Scientist: The target is the DUF4402 domain-containing protein from Luteolibacter yonseiensis, or possibly one domain of it: MKTITLVRLAIYASLLIGPVHAAGPAGKRFGGFAAKQTFSFRVQDRQAFESKGSATVQTFQIPTGVPKFGIGQKVKFTIGKNGQLQGPGFSLPLEQGNNGYNQYLTQATPKNPTPDTALLTKTSSGKARQVALYFFHGKKPGSRHSVTYLLK

The starting design is a 91-residue minibinder: MTRKEALFIRADAQNKLALALEKGDVTEKDLEEIKALMKKLKVPDEDIKKLEKNVKDWKEGKVSPGEVLKVLGKILAKAFYENFVKGDDDD

Backbone model:
């Protein structure tokens, strides 16, 4: 019982001082997070859909160019130097943030006309809680894939 | 509605708008179909009107197709989180 109190105080002192490695140099924050700050979350759900013409159906295929994560896989995210949400095979610029979440989007291109998006959600104290990733890719008009990952 | 069903509807709405923009015309029928999908995701009327304005701006040459799709992507991401995810995260 009493030794638990000492461990809890060390954890609280670390929180009060701030994480030494996460705090980095005093400076700019991007939607409440510092550059080089990291988060790790596990894939809780993966849903993929293929659209051909106006029809959309479920698929289990993950297209080339979209990160292939398995259920239960631990994924590391890093805040880039300009506030991007970075992970394996992707980097999404910060679009906007509020107390509940940061929204990240990449620009549409002729090859990928709908931007990839992410929501990084926050606890009431502003800590990273969950990531929802949405990849919407297509090689040509009328043939597209969407892949959503929920990570927590 | 399940989270999986909501993700299906999100994918369908994004595809329908992308197809219409690729044709070079978002018809009244296209827009009504997209709005119906947005309503199933509980998108607020305010955000639906924002999409309508962006489609009009695109028709007038004021914004690119990519900008319209970006607006829809932002709206759907927010709606999905608020209506199908956030309840599981409440402390």
């Amino acid at each position: 019982m009493k030794t638990i109190t000492l461990v809890r105080l060390a954890i609280y002192a670390s929180l009060l001082i701030g994480p030494v490695h996460a705090a980095g140099p005093a400076g700019k924050r991007f939607g409440g997070f510092a550059a080089k700050q990291t988060f790790s979350f596990r894939v809780q759900d993966r849903q993929a859909f293929e659209s051909k013409g106006s029809a959309t159906v479920q698929t289990f295929q993950i297209p080339t160019g979209v990160p292939k994560f398995g259920i239960g896989q631990k994924v590391k995210f890093t805040i880039g130097k300009n506030g991007q949400l970075q992970g394996p095979g992707f980097s999404l610029p910060l679009e906007q943030g509020n107390n509940g979440y940061n929204q990240y989007l990449t620009q549409a291109t002729p090859k990928n006309p709908t931007p990839d998006t992410a929501l990084l959600t926050k606890t009431s104290s502003g800590k990273a809680r969950q990531v929802a990733l949405y990849f919407f890719h297509g090689k040509k008009p009328g043939s597209r894939h969407s892949v959503t990952y929920l990570l927590k | 509605m399940t989270r999986k069903e909501a993700l299906f509807i999100r994918a369908d709405a994004q595809n329908k708008l992308a197809l219409a923009l690729e044709k070079g015309d978002v018809t009244e029928k296209d827009l009504e179909e997209i709005k119906a999908l947005m309503k199933k995701l509980k998108v607020p009327d305010e955000d639906i009107k924002k999409l309508e304005k962006n489609v009009k701006d695109w028709k007038e040459g004021k914004v690119s197709p990519g900008e319209v799709l970006k607006v829809l992507g932002k709206i759907l991401a927010k709606a999905f989180y608020e209506n199908f995810v956030k309840g599981d995260d409440d402390d």

Where do the two meet?

Colleague: Mostly on the target's strands. The binder's helix 1 lies against target Phe49, Thr56, Tyr134 and Phe136 and reaches the loop residues Gly53 and Pro141. Helix 4 covers target Glu95, Leu105, Leu119 and Leu150. These structures and outcomes are all model predictions, so experiments might show something different. The best design so far is our reference, and each variant is built on it.

Scientist: Binder Phe8, in helix 1, rests on target Phe49 and Thr56. Does lysine in place of Phe8 compromise predicted recognition of the target?

Colleague: No, predicted recognition improves, and this becomes the reference. Lysine lies against the same two residues, while binder Leu19 loses touch with target Ser54. A flexible chain may fit here more comfortably than a bulky aromatic ring.

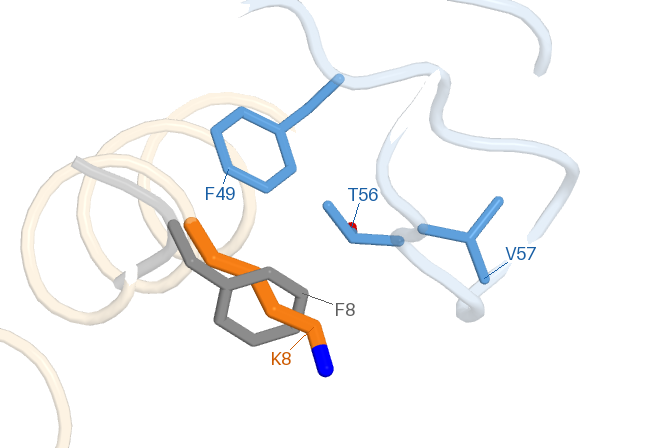
Lysine in place of binder Phe8 beside target Phe49, Thr56 and Val57, with the old side chain gray, the new one orange and target residues blue. These views use one predicted model apiece and draw its polar contacts as dashes; some don't hold up in repeat predictions, and the text doesn't count them.

Scientist: Binder Lys74, in helix 4, forms a salt bridge with target Glu95, contacts Leu105 and makes a backbone hydrogen bond with Gln103. With glutamate in place of Lys74, is the modelled binder tighter or looser?

Colleague: Far looser by prediction, so Lys74 stays. The model cannot place this variant confidently. Reversing the charge probably turns attraction to Glu95 into repulsion.

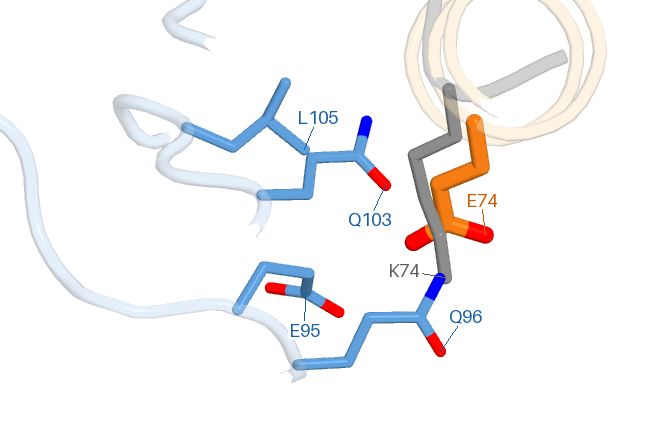
Glutamate in place of binder Lys74, with target Glu95, Gln96, Gln103 and Leu105.

Scientist: Binder Lys16, in helix 1, only grazes target Ser54. If I drop the variant with isoleucine in place of Lys16, do I miss a better predicted binder?

Colleague: No, drop it; predicted binding declines. Isoleucine makes no lasting contact with the target. The contacts explain little, though a greasy, beta-branched residue may suit an exposed helical position less well than lysine.

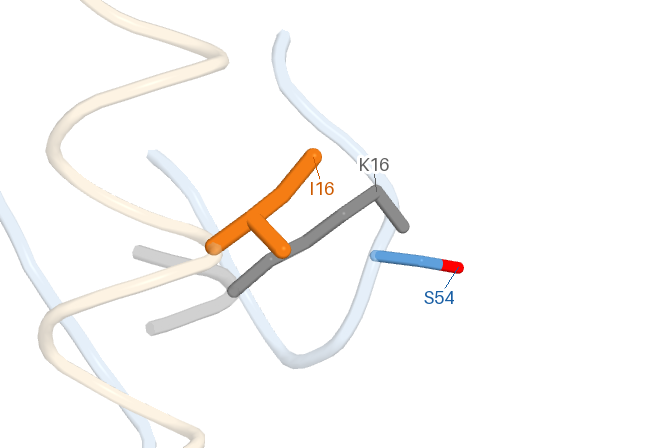
Isoleucine in place of binder Lys16, with target Ser54.

Scientist: Binder Lys70, in helix 4, also has a salt bridge with target Glu95. Does alanine in place of Lys70 reduce the computed affinity?

Colleague: No, computed affinity seems to increase, so the alanine is carried forward. It sits against target Leu105 and Pro115, although binder Ala18 loses contact with target Arg144, and binder Leu69 with target Pro113 and Thr114. A small nonpolar group plausibly suits that hydrophobic patch, and Lys74 is still there to pair with Glu95.

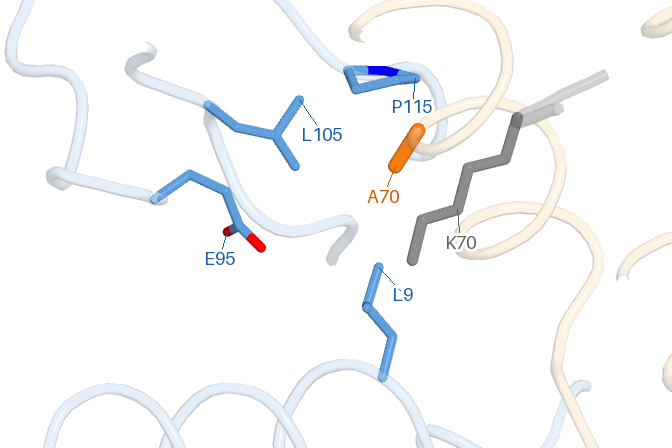
Alanine in place of binder Lys70, with target Leu9, Glu95, Leu105 and Pro115.

Scientist: Binder Glu22, in helix 1, touches target Pro141, hydrogen-bonds to the Gly142 backbone and forms a salt bridge with Arg144. Would the variant with phenylalanine in place of Glu22 be expected to outcompete the reference?

Colleague: No, it is predicted to lose by a wide margin, and no reliable binding arrangement emerges. A phenyl ring can supply neither the salt bridge nor the hydrogen bond, and it may crowd the loop. Glu22 stays.

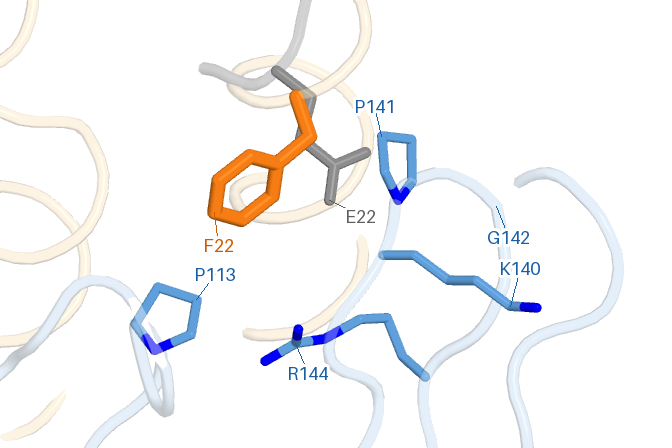
Phenylalanine in place of binder Glu22, with target Pro113, Lys140, Pro141, Gly142 and Arg144.

Scientist: Binder Glu67, in helix 4, has no consistent contact with the target. Can you tell me whether aspartate in place of Glu67 improves predicted affinity?

Colleague: No, predicted affinity is steady, and the reference stands. Aspartate just brushes target Gln107. Shortening a peripheral side chain while keeping its charge probably changes little.

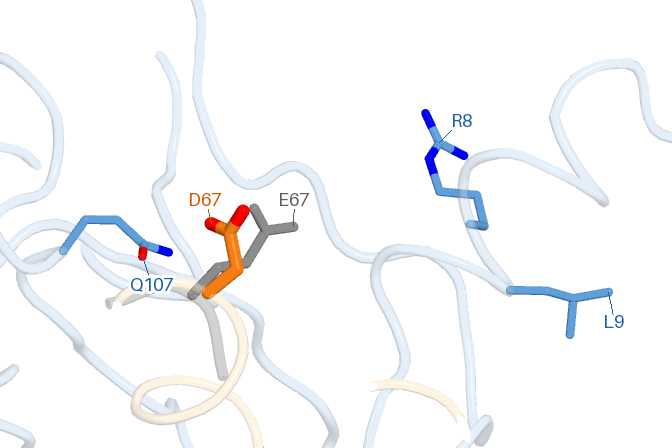
Aspartate in place of binder Glu67, with target Arg8, Leu9 and Gln107.

Scientist: Binder Arg3, early in helix 1, lies against target Leu150. Does glutamate in place of Arg3 compromise recognition in the model?

Colleague: Yes, modelled recognition is severely compromised, so Arg3 stays. Glutamate gains a hydrogen bond to target Gln130 and a salt bridge with Lys152, but the binder shifts. Binder Lys4 rearranges its contacts around target Asp45 and Gln47, and binder Leu7 leaves target Gln47 and Phe49 for Leu150. The new polar pairings apparently cannot pay for unseating helix 1.

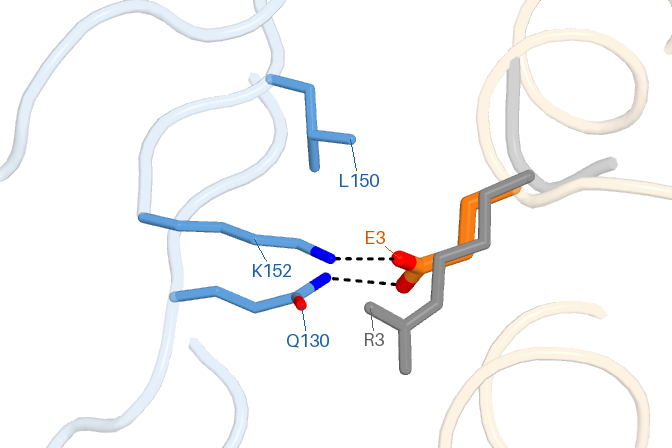
Glutamate in place of binder Arg3, with the old binder laid onto the new pose, beside target Gln130, Leu150 and Lys152.

Scientist: Back to binder Glu22, which engages target Pro141, Gly142 and Arg144. Is the variant with aspartate in place of Glu22 predicted to bind more tightly or more loosely than the reference?

Colleague: More loosely, by prediction, so we keep glutamate. Aspartate preserves the Arg144 salt bridge but loses Pro141 and Gly142. Elsewhere, contacts are traded: binder Asp12 gains target Thr56, for instance, while binder Leu7 loses target Phe49 and binder Lys74 loses target Leu105. Taken with phenylalanine, this suggests the position needs both the negative charge and glutamate's reach.

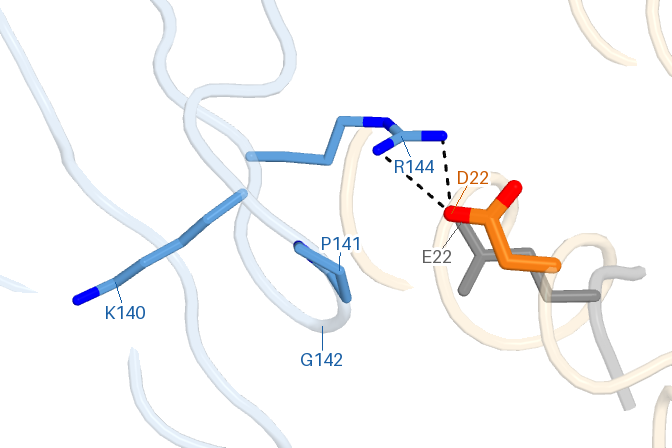
Aspartate in place of binder Glu22, with target Lys140, Pro141, Gly142 and Arg144.

Scientist: Binder Tyr81, in helix 4, sits on target Leu119 and Thr121. Would leaving out phenylalanine in place of Tyr81 mean missing a better predicted binder?

Colleague: No, it is predicted to bind about the same, and tyrosine remains. Phenylalanine meets the same two residues, so the ring probably matters more than the hydroxyl. Elsewhere, binder Asp12 picks up target Thr56 and binder Asp89 lets go of target Arg129.

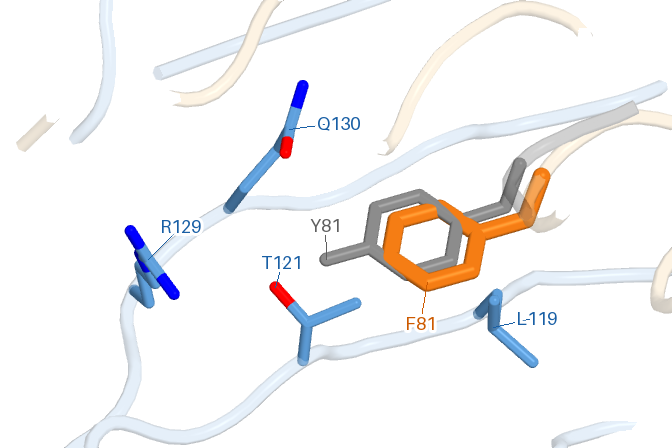
Phenylalanine in place of binder Tyr81, with target Leu119, Thr121, Arg129 and Gln130.

Scientist: Binder Gln14, midway along helix 1, contacts target Phe136. Does tyrosine in place of Gln14 reduce the expected affinity?

Colleague: Yes, expected affinity falls sharply, so Gln14 stays. Tyrosine still touches Phe136 and adds a hydrogen bond to target Asp116, but the binder moves. Binder Arg10 and Asp12 gain hydrogen bonds, yet binder Leu7 comes off target Phe49, and binder Asn15 and Leu19 both lose target Gly53. The ring is probably too large to fit without displacing the helix.

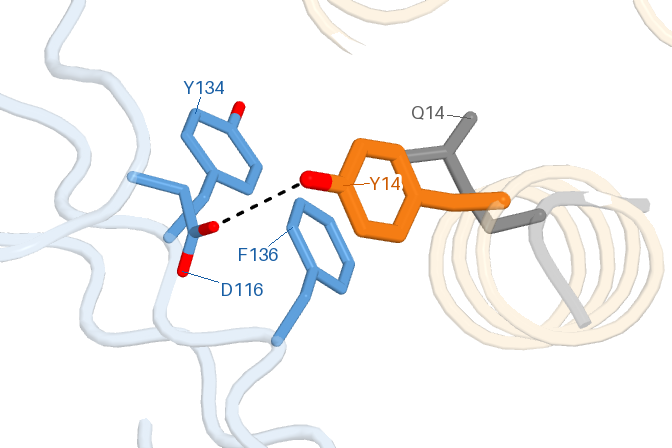
Tyrosine in place of binder Gln14, with target Asp116, Tyr134 and Phe136.

Scientist: Binder Ser64 is in a loop and makes no stable target contact. Would the variant with valine in place of Ser64 outcompete the reference in the model?

Colleague: Plausibly not; the predictions have them evenly matched, so serine remains. Valine finds no regular partner either, which is presumably why the added hydrophobicity makes little difference.

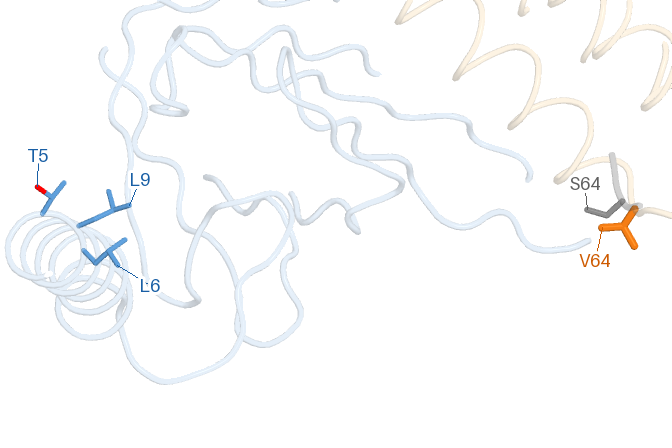
Valine in place of binder Ser64, with target Thr5, Leu6 and Leu9.

Scientist: Binder Leu72, in helix 4, likewise has no persistent contact with the target. Does isoleucine in place of Leu72 improve computed affinity?

Colleague: Yes, computed affinity improves, and this is the new reference. Isoleucine makes no persistent target contact either, so the interface doesn't explain the gain. It might adjust packing within the binder, but that is a guess.

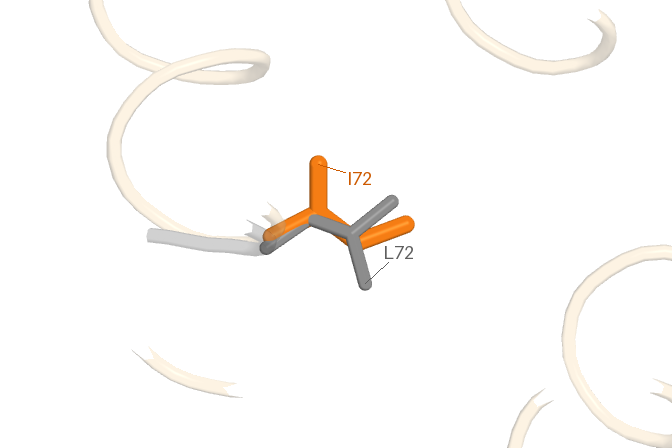
Isoleucine in place of binder Leu72, with no target residue near enough to be drawn.

Scientist: Binder Phe80, in helix 4, rests against target Tyr134 and Leu150. Does aspartate in place of Phe80 compromise predicted recognition?

Colleague: No, predicted recognition improves, and the aspartate is carried forward. It gives up Leu150 but stays against Tyr134 and now hydrogen-bonds to it. Binder Arg3 gains a salt bridge with target Asp45, and binder Ala77 and Tyr81 gain contacts with target Leu119 and Gly100, respectively. Binder Arg10 loses its hydrogen bond to target Thr117, and binder Leu19 loses target Gly142. A small acceptor may suit the tyrosine hydroxyl while letting helix 4 settle closer.

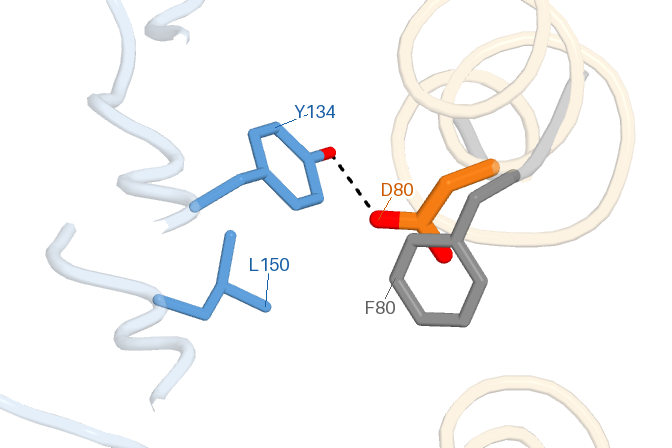
Aspartate in place of binder Phe80, with target Tyr134 and Leu150.

Scientist: Binder Lys8 still lies on target Phe49 and Thr56. Is the variant with leucine in place of Lys8 a tighter or a looser binder in the model?

Colleague: Neither; modelled affinity roughly matches the reference, so lysine stays. Leucine covers the same two residues, while binder Asp88 loses its salt bridge with target Lys152. Since an uncharged chain does as well, the earlier gain probably owes more to removing the ring than to adding a charge.

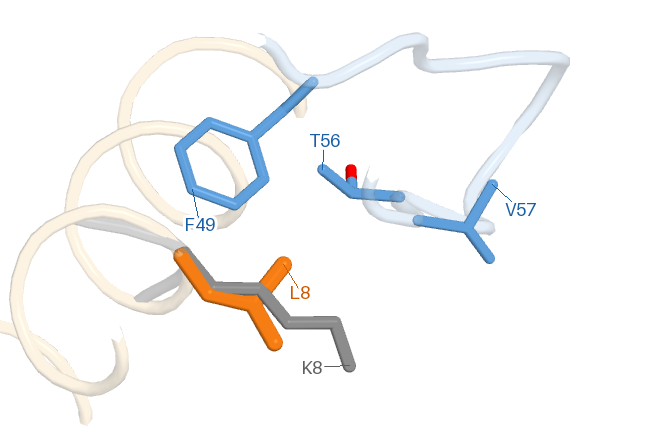
Leucine in place of binder Lys8, with target Phe49, Thr56 and Val57.

Scientist: Binder Leu19, in helix 1, touches target Gly53. If I set aside valine in place of Leu19, do I miss a better predicted binder?

Colleague: No, predicted binding is about the same, and leucine remains. The shorter valine hardly reaches Gly53, suggesting that this side-chain contact contributes little.

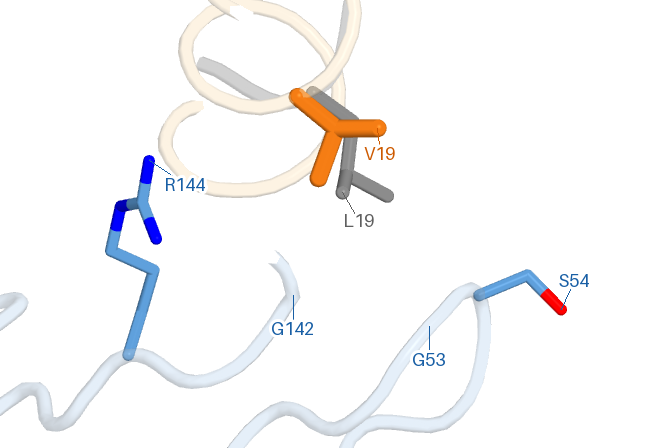
Valine in place of binder Leu19, with target Gly53, Ser54, Gly142 and Arg144.

Scientist: Which design comes out best overall?

Colleague: The one with lysine in place of Phe8, alanine in place of Lys70, isoleucine in place of Leu72 and aspartate in place of Phe80. It is predicted to bind far better than the starting design, with a confidently modelled interface.

Its sequence is: MTRKEALKIRADAQNKLALALEKGDVTEKDLEEIKALMKKLKVPDEDIKKLEKNVKDWKEGKVSPGEVLAVIGKILAKADYENFVKGDDDD

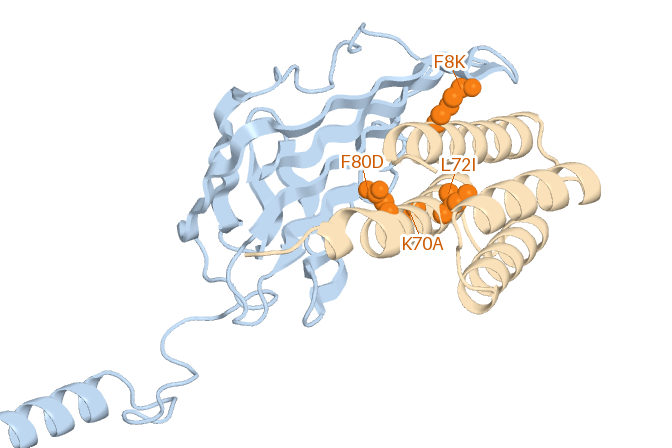
The whole final complex, with the target pale blue, the binder pale orange and the side chains that differ from the start as orange spheres.

Scientist: So what does this target want from a binder?

Colleague: The predictions favor two helices held by well-placed charges. Binder Lys74 pairs with target Glu95, binder Glu22 reaches target Arg144 and the Gly142 backbone, and binder Arg3 lies by target Asp45 and Leu150. Along helix 1, they favor binder Leu7 seated on target Phe49, a nonaromatic chain at position 8, and glutamine over tyrosine against target Phe136. Along helix 4, they favor alanine at 70 against target Leu105 and Pro115, aspartate at 80 to bond with target Tyr134, and a ring at 81 on target Leu119. Isoleucine at 72 helps for unclear reasons, while binder positions 19, 64 and 67 tolerate the modest substitutions tried.

They disfavor reversing the charge at binder position 3 or 74, shortening Glu22 or making it aromatic, and putting isoleucine at 16. A new hydrogen bond or salt bridge appears to be a poor trade if it comes with helix 1 slipping from its seat.